Designing a minibinder for a MerR transcriptional regulator

Target, a DNA-binding MerR transcriptional regulator from Actinomycetes: MGTGQQNLRLYERKGLLDPQRTEGGTRRYSEKDLDILRRISHLLAQGLNLSGIRLVLSLEAENISLKNKLDRQEAKPDQQQNTSES

Starting minibinder, 93 residues: SNMIIEQDPDGTIRPTINGKTYTLPSQSKDPEDYDLRLYEVRDYMVLIDQYGDRYNAMVFRKDELVRTARLRGDYNSNPEARAMAERIVAELQ

Modelled complex:
């Protein structure tokens, strides 16, 4: 019975981490990958399973994308608003 | 922090922080068995490598290694790994 799966490999298979590979087969986890690992570790400690963690991380990434779009709209006010409405 | 981690095919884990590379020795011949955790506790960064009931910890503060520890605990216990990180940091205060 396989209960001792490598968590880093499991995270890769679940699409949670995508480390670079060297020619010698060494996996390199960047600073961004380690931020994700820290987030996974935190959510695991809160009792989420990996399926829930994948959903949370996906929603967080989408929220950041939407926030960035909103920030760009605030920095570049909508010129299409009607300024001559009487 | 500016940490990266490399994991070699033999399971050896090599964190690099502030240009200095450390080695966390392999606990198993099977690199698929490792369970790596990373916690931020106060102003410390705690790296825990778990294999079964064995936990190897490296603790960094301001990008400097300040403690290593080898501990025993429950198998595959996320709450215990977090509690170990907190206990080690409390001992450093």
């Amino acid at each position: 019975m396989g209960t001792g799966q490598q968590n880093l490999r499991l995270y890769e298979r679940k699409g949670l981490l995508d480390p670079q590979r060297t020619e010698g087969g060494t996996r390199r986890y960047s600073e961004k990958d380690l931020d994700i690992l820290r987030r996974i570790s935190h959510l695991l400690a809160q009792g989420l399973n990996l399926s829930g963690i994948r959903l949370v991380l996906s929603l967080e990434a989408e929220n950041i994308s939407l926030k960035n779009k909103l920030d760009r709209q605030e920095a570049k006010p909508d010129q299409q608003q009607n300024t001559s409405e009487s | 922090s500016n940490m990266i981690i490399e994991q070699d095919p033999d399971g050896t884990i090599r964190p690099t922080i502030n240009g200095k590379t450390y080695t966390l020795p392999s606990q198993s011949k099977d690199p698929e068995d490792y369970d790596l955790r990373l916690y931020e506790v106060r102003d410390y960064m705690v790296l825990i490598d778990q294999y079964g009931d064995r936990y190897n910890a490296m603790v960094f503060r301001k990008d400097e290694l300040v403690r290593t520890a080898r501990l025993r605990g429950d198998y595959n216990s996320n709450p215990e790994a977090r509690a170990m990180a907190e206990r080690i940091v409390a001992e450093l205060q």

The site includes a target strand running from Gly25 to Tyr29, whose backbone pairs with the binder's first strand. Nearby target helices present hydrophobic Leu8, Leu34 and Leu37 and positively charged Arg9 and Arg38. Every structure and binding effect here is predicted by computer, and none is measured. Each step mutates the working design, the best binder so far.

1. Q: Binder loop residue Glu32 forms a salt bridge with target Arg9, while binder Asn78 has no steady contact. Does Glu32Asp/Asn78Asp leave predicted affinity intact? A: No, it actually increases, and both mutations enter the working design. Asp32 pairs with target Arg9 and Arg27, and Asp78 rests against target Gln5. The shorter acid may fit these arginines better, though either mutation could supply the gain.

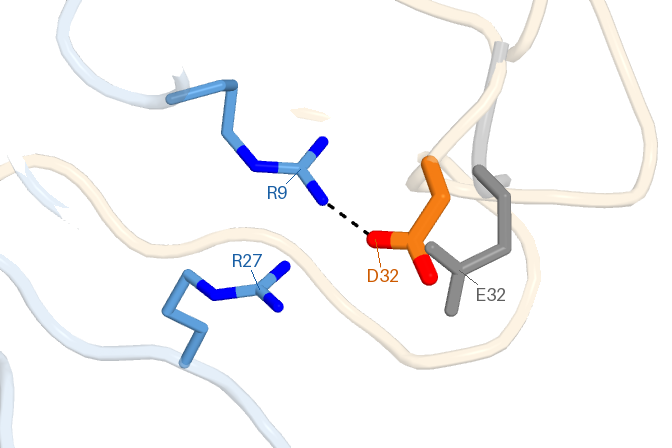
Glu32Asp by target Arg9 and Arg27, with the old binder overlaid on the new pose, the old side chain gray, the new orange and target residues blue. Dashes in these pictures mark polar contacts in a single prediction; only those that persist from model to model count as bonds in the text.

2. Q: Binder Asn2 touches target Glu31, and binder Ile5, in the first strand, lies against target Tyr29 and Leu34. Is Asn2Leu/Ile5Leu harmful or helpful? A: Harmful, the prediction suggests. Leu2 only grazes target Glu31, and although Leu5 keeps its partners, the binder shifts. Isoleucine's branching near the backbone may support the strand better, but position 2 could also be responsible.

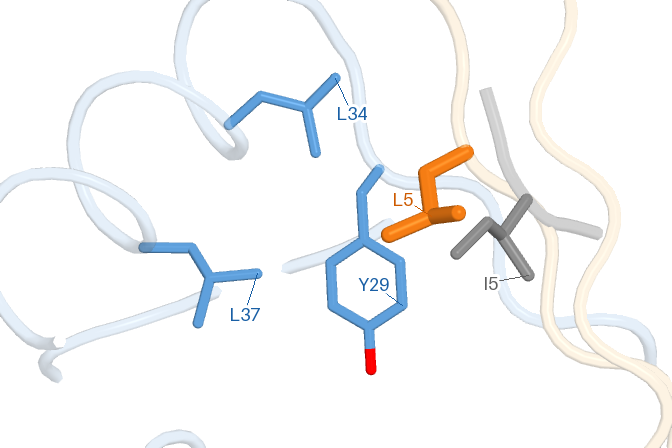
Ile5Leu beside target Tyr29, Leu34 and Leu37.

3. Q: Binder Asp32 pairs with target Arg9 and Arg27, while binder Tyr39, in the third strand, brushes target Gly4 and Gln6. Can the Asp32His/Tyr39Ile variant out-bind the working design? A: No, it is predicted to fall short. His32 makes just a hydrogen bond to target Arg9, and Ile39 meets target Gln5. Losing negative charge near the arginines plausibly contributes.

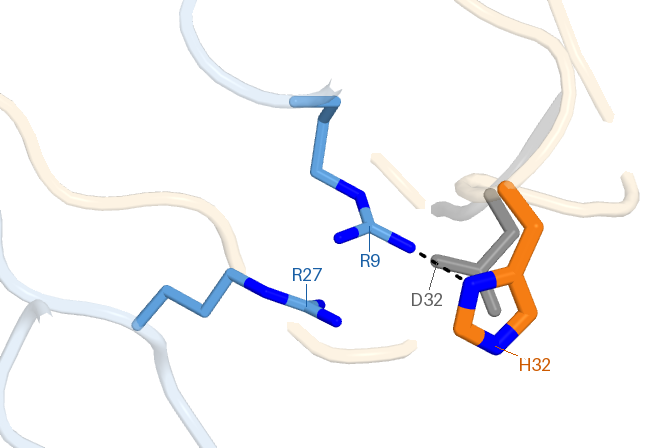
Asp32His with target Arg9 and Arg27.

4. Q: Binder strand residue Glu6 lies against target Thr26 and forms a salt bridge with target Arg28; binder Arg37 touches target Asn7. Does Glu6Ala/Arg37Lys leave affinity intact? A: Yes, predicted affinity is about the same. The binder shifts, Ala6 only skims the target strand, and Lys37 grazes target Ser41. The salt bridge seems dispensable, perhaps offset by new contacts with target Arg38 and Ser41. Neither mutation is kept.

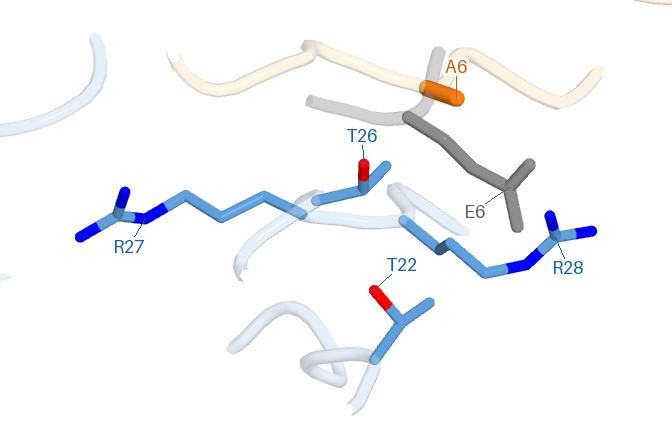
Glu6Ala near target Thr22, Thr26, Arg27 and Arg28.

5. Q: Binder Gln7 hydrogen-bonds to target Arg27 through both backbone and side chain, while binder Arg14, in the second strand, hardly reaches target Thr26. Is Gln7Met/Arg14Pro harmful or helpful? A: Very harmful, by the prediction. No reliable bound arrangement emerges, so new contacts cannot be read. Proline lacks a backbone amide hydrogen and may disrupt the binder's sheet, although losing either original side chain could also matter.

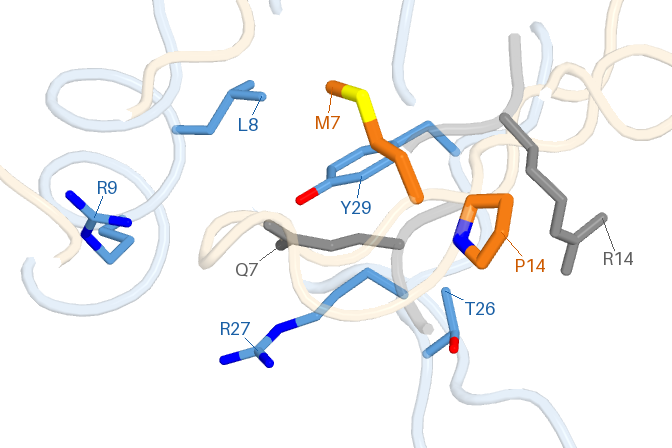
Gln7Met/Arg14Pro with target Arg9, Thr26, Arg27 and Tyr29.

6. Q: Binder Asp8 hydrogen-bonds to target Thr26, and the backbone of binder loop residue Pro31 bonds to target Arg9. Can the Asp8Pro/Pro31Ala variant out-bind the working design? A: No, it ties in the prediction and is set aside. Pro8 scarcely meets target Thr26, and Ala31 has no steady partner. Neither original bond seems essential, perhaps because the shifted binder gains contacts elsewhere.

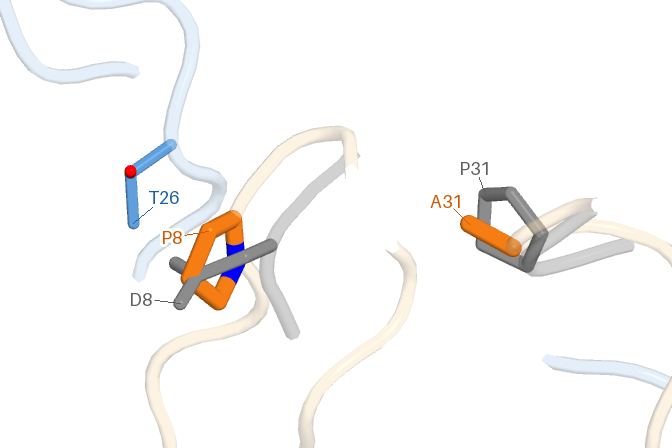
Asp8Pro/Pro31Ala with target Thr26, the old binder overlaid on the new pose.

7. Q: Binder Pro9 rests on target Gly25; binder Leu38, in the third strand, contacts target Leu34 and Leu37 and pairs backbones with target Gln6. Does Pro9Lys/Leu38Met leave affinity intact? A: No, predicted affinity drops. Lys9 lies along target Gly24 and Gly25, while Met38 contacts target Leu37 and Arg38, its backbone now bonding to target Ser41. Both replacements are more flexible and may hold the pose less well.

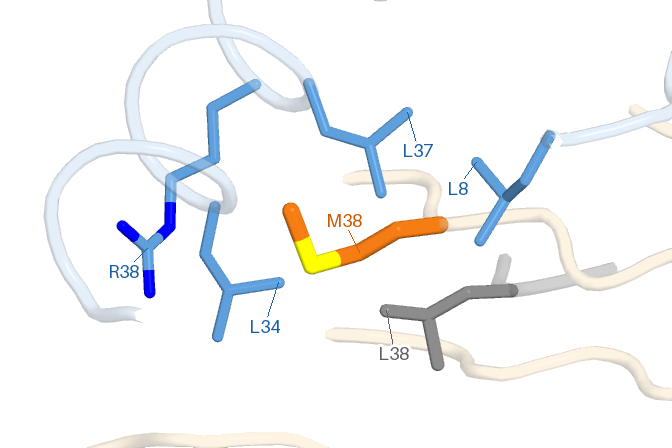
Leu38Met among target Leu8, Leu34, Leu37 and Arg38.

8. Q: Binder Glu6 touches target Thr26 and Arg28, whereas binder loop residue Pro79 has no steady contact. Is Glu6Lys/Pro79Lys harmful or helpful? A: Apparently very harmful to predicted binding. Lys6 retains only target Thr26, and Lys79 grazes target Ala45. Since alanine is tolerated at position 6 in step 4, repulsion from target Arg28 is a likelier cause than the missing salt bridge. Replacing Pro79 may add to the cost.

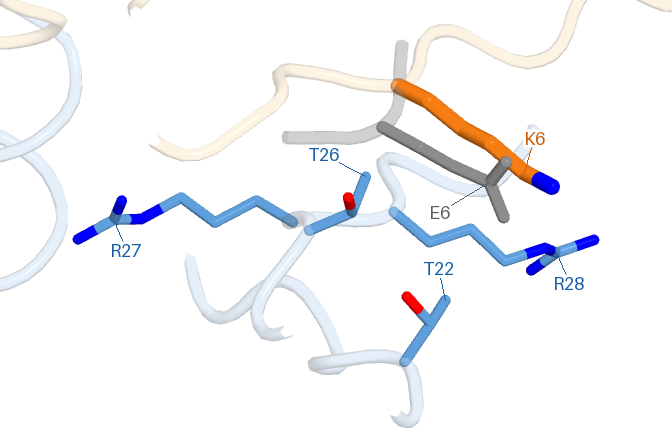
Glu6Lys near target Thr22, Thr26, Arg27 and Arg28.

9. Q: Binder Ile4 sits against target Arg28 and Ser30, and binder Ile5 against target Tyr29 and Leu34. Can the Ile4Tyr/Ile5Gln variant out-bind the working design? A: No, it is predicted to fall far short. The complex is too uncertain to assign contacts. Polar glutamine probably suits the hydrophobic surface poorly, though its effect is not separated from the tyrosine's.

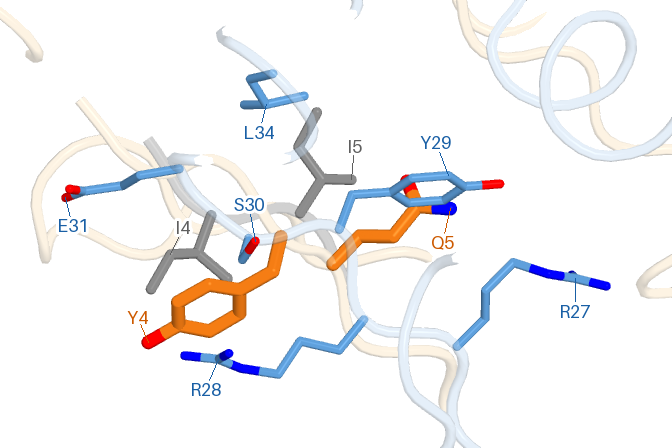
Ile4Tyr/Ile5Gln overlaid on the earlier design's pose, with target Arg28, Tyr29, Ser30 and Leu34.

10. Q: Binder loop residue Met3 contacts target Leu34, and binder Arg14 just brushes target Thr26. Does Met3Leu/Arg14Glu leave affinity intact? A: No, predicted affinity drops sharply. Leu3 still meets target Leu34 and Glu14 has no steady partner, but the binder shifts and loses backbone pairing with target Gln6 and Leu8. The mutated residues' contacts explain little. Together with step 5, this suggests that Arg14 may matter indirectly.

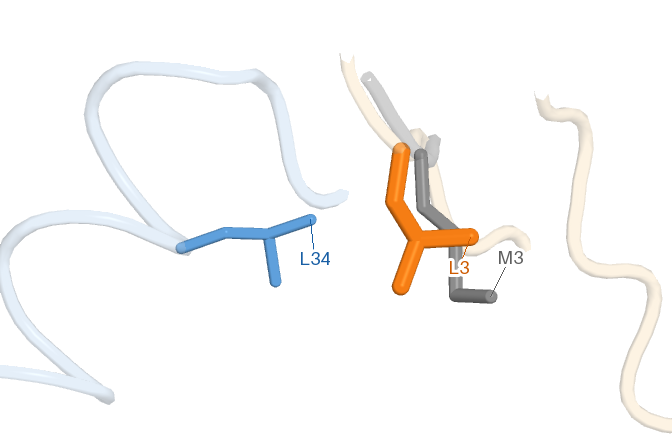
Met3Leu beside target Leu34.

11. Q: Binder Ile4 touches target Arg28 and Ser30, and binder Glu6 touches target Thr26 and Arg28. Is Ile4Tyr/Glu6Trp harmful or helpful? A: Harmful, as modelled. Tyr4 adds a hydrogen bond to target Arg28 and Trp6 reaches target Thr22, but salt bridges to target Arg27 and Arg28 disappear. The bulky rings may gain their local contacts by displacing the rest of the binder.

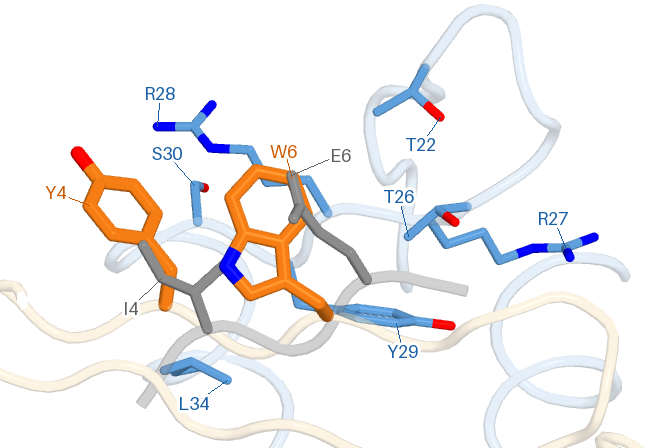
Ile4Tyr/Glu6Trp with target Thr22, Thr26, Arg28 and Ser30.

12. Q: Binder Arg14 lightly touches target Thr26, and binder Asp32 pairs with target Arg9 and Arg27. Can the Arg14Asp/Asp32Arg variant out-bind the working design? A: No, its computed binding falls far short. No trustworthy pose is found. Arg32 would probably be repelled by the target arginines, and the loss of binder Arg14 is again a suspect.

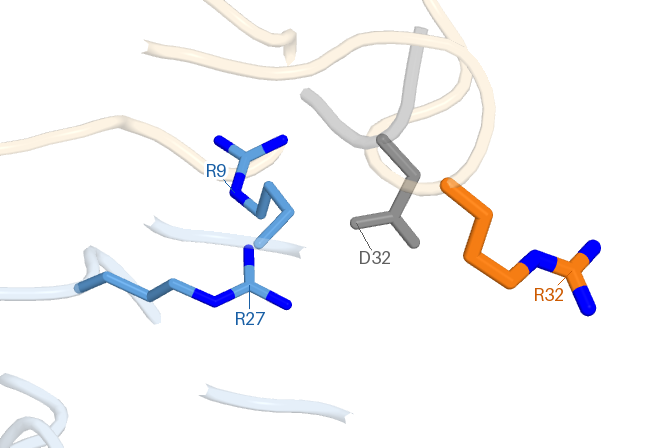
Asp32Arg with target Arg9 and Arg27.

13. Q: Binder Asp78 rests against target Gln5, and binder helix residue Arg82 hydrogen-bonds to the backbone of target Thr3. Does Asp78Leu/Arg82Ala leave affinity intact? A: Yes, predicted affinity holds about level, and the working design stays unchanged. Leu78 has no steady contact, and Ala82 skims target Ala45. The original contacts seem to add little, or the shifted pose makes up for them.

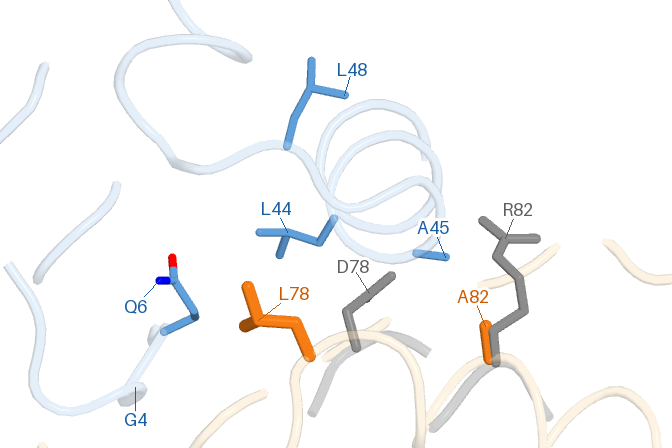
Asp78Leu/Arg82Ala near target Gly4, Gln6, Leu44 and Ala45, the old binder overlaid on the new pose.

14. Q: Binder loop residue Ile17 has no steady target contact, while binder Asp78 touches target Gln5. Is Ile17Val/Asp78Asn harmful or helpful? A: Neither, the prediction suggests, and neither mutation is kept. Val17 also lacks a partner, and Asn78 meets target Leu44 in a shifted pose. Restoring the starting asparagine appears to cost little, hinting that Glu32Asp matters more in step 1.

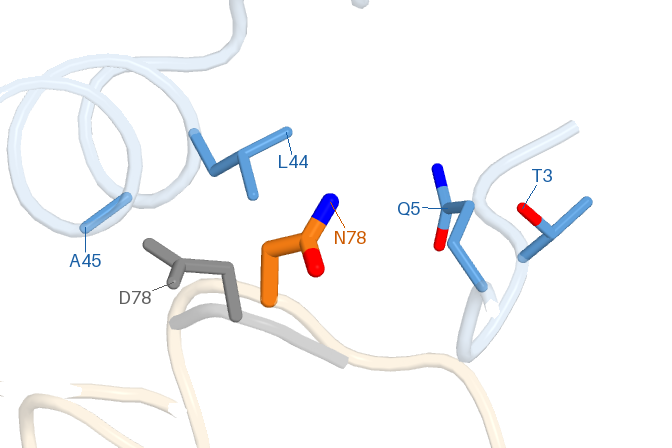
Asp78Asn near target Thr3, Gln5, Leu44 and Ala45, the old binder overlaid on the new pose.

15. Q: Binder Gln7 hydrogen-bonds to target Arg27, and binder loop residue Leu36 touches target Leu8 and pairs with its backbone. Can the Gln7Leu/Leu36Phe variant out-bind the working design? A: Yes, it is predicted to, and both mutations are carried forward. Leu7 keeps the backbone bond to target Arg27, while Phe36 nestles among target Leu8, Tyr29, Leu34 and Leu37. Fuller coverage of this hydrophobic patch may outweigh the accompanying loss of binder Asp32's salt bridges, though Leu7 could share the credit.

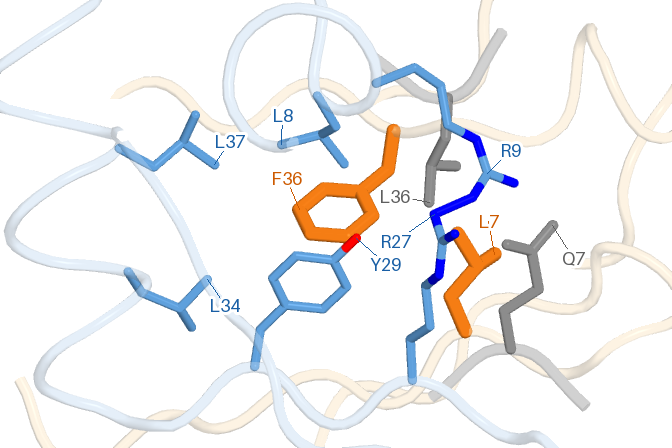
Gln7Leu/Leu36Phe with target Leu8, Arg27, Tyr29, Leu34 and Leu37.

16. Q: Binder strand residues Glu40 and Met45 both meet target Arg38, the first by a salt bridge and the second by packing. Does Glu40Tyr/Met45Asp leave affinity intact? A: Yes, predicted affinity is essentially intact, though the pair is not adopted. Tyr40 now lies against target Arg38 while Asp45 supplies the salt bridge. This exchange of roles probably explains the tie.

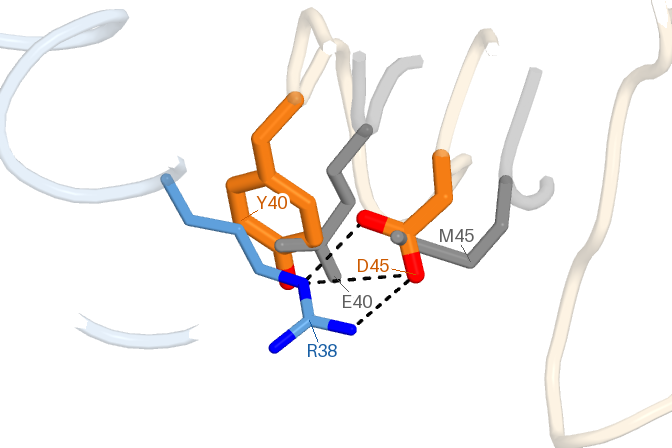
Glu40Tyr/Met45Asp around target Arg38.

17. Q: Binder Met3 touches target Leu34, and binder Leu7 pairs backbones with target Arg27. Is Met3Tyr/Leu7Tyr harmful or helpful? A: Apparently harmful to predicted binding. Tyr7 keeps the backbone bond, and Tyr3 retains target Leu34 while adding hydrogen bonds to target Glu31, Asp35 and Arg38. Contacts with target Gln6 and Ser30 are lost elsewhere, so accommodating the rings may cost more than the new bonds return.

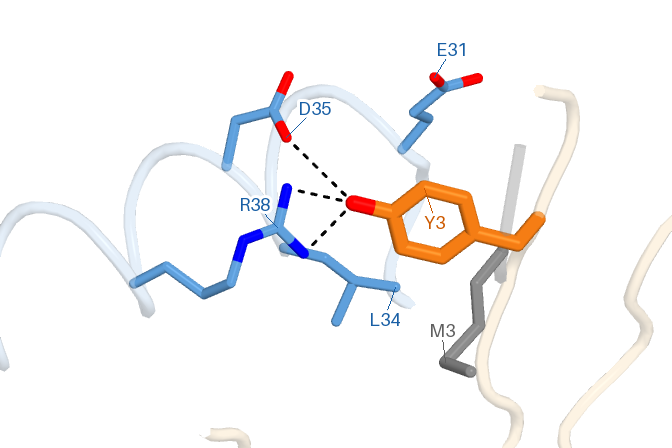
Met3Tyr with target Glu31, Leu34, Asp35 and Arg38.

The best design comes from step 15, carries Gln7Leu/Glu32Asp/Leu36Phe/Asn78Asp, and is predicted to bind far better than the start, with a confidently modelled interface.

Final sequence: SNMIIELDPDGTIRPTINGKTYTLPSQSKDPDDYDFRLYEVRDYMVLIDQYGDRYNAMVFRKDELVRTARLRGDYNSDPEARAMAERIVAELQ

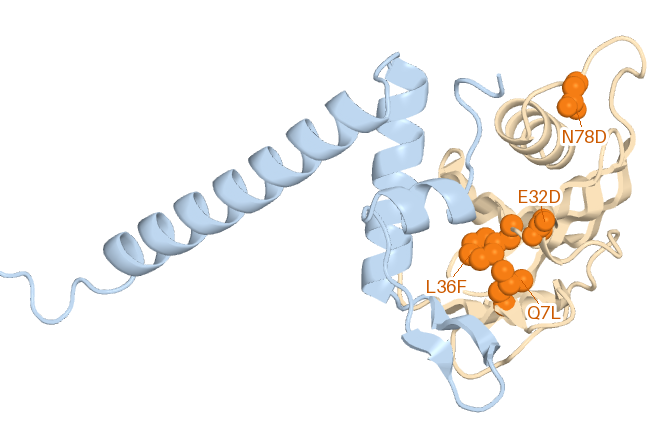
The whole final complex, with the target pale blue, the binder pale orange and side chains that differ from the start as orange spheres.

The predictions favor a binder whose positions 5 and 7 pair backbones with target Tyr29 and Arg27. They also favor hydrophobic side chains over the neighboring patch: binder Met3, Ile5 and Leu38 against target Leu34, and aromatic binder Phe36 spanning target Leu8, Tyr29, Leu34 and Leu37. Acids appear to suit the surrounding arginines. Binder position 40 or 45 can supply one for target Arg38, and aspartate is the favored residue at binder position 32, although its salt bridges are absent from the final model.

Because the mutations come in pairs, the cautions are inferences. The predictions favor keeping binder Arg14 despite its slight contact, and avoiding positive charge at binder positions 6 and 32, a polar side chain at position 5, and bulky aromatic rings in or just before the first strand.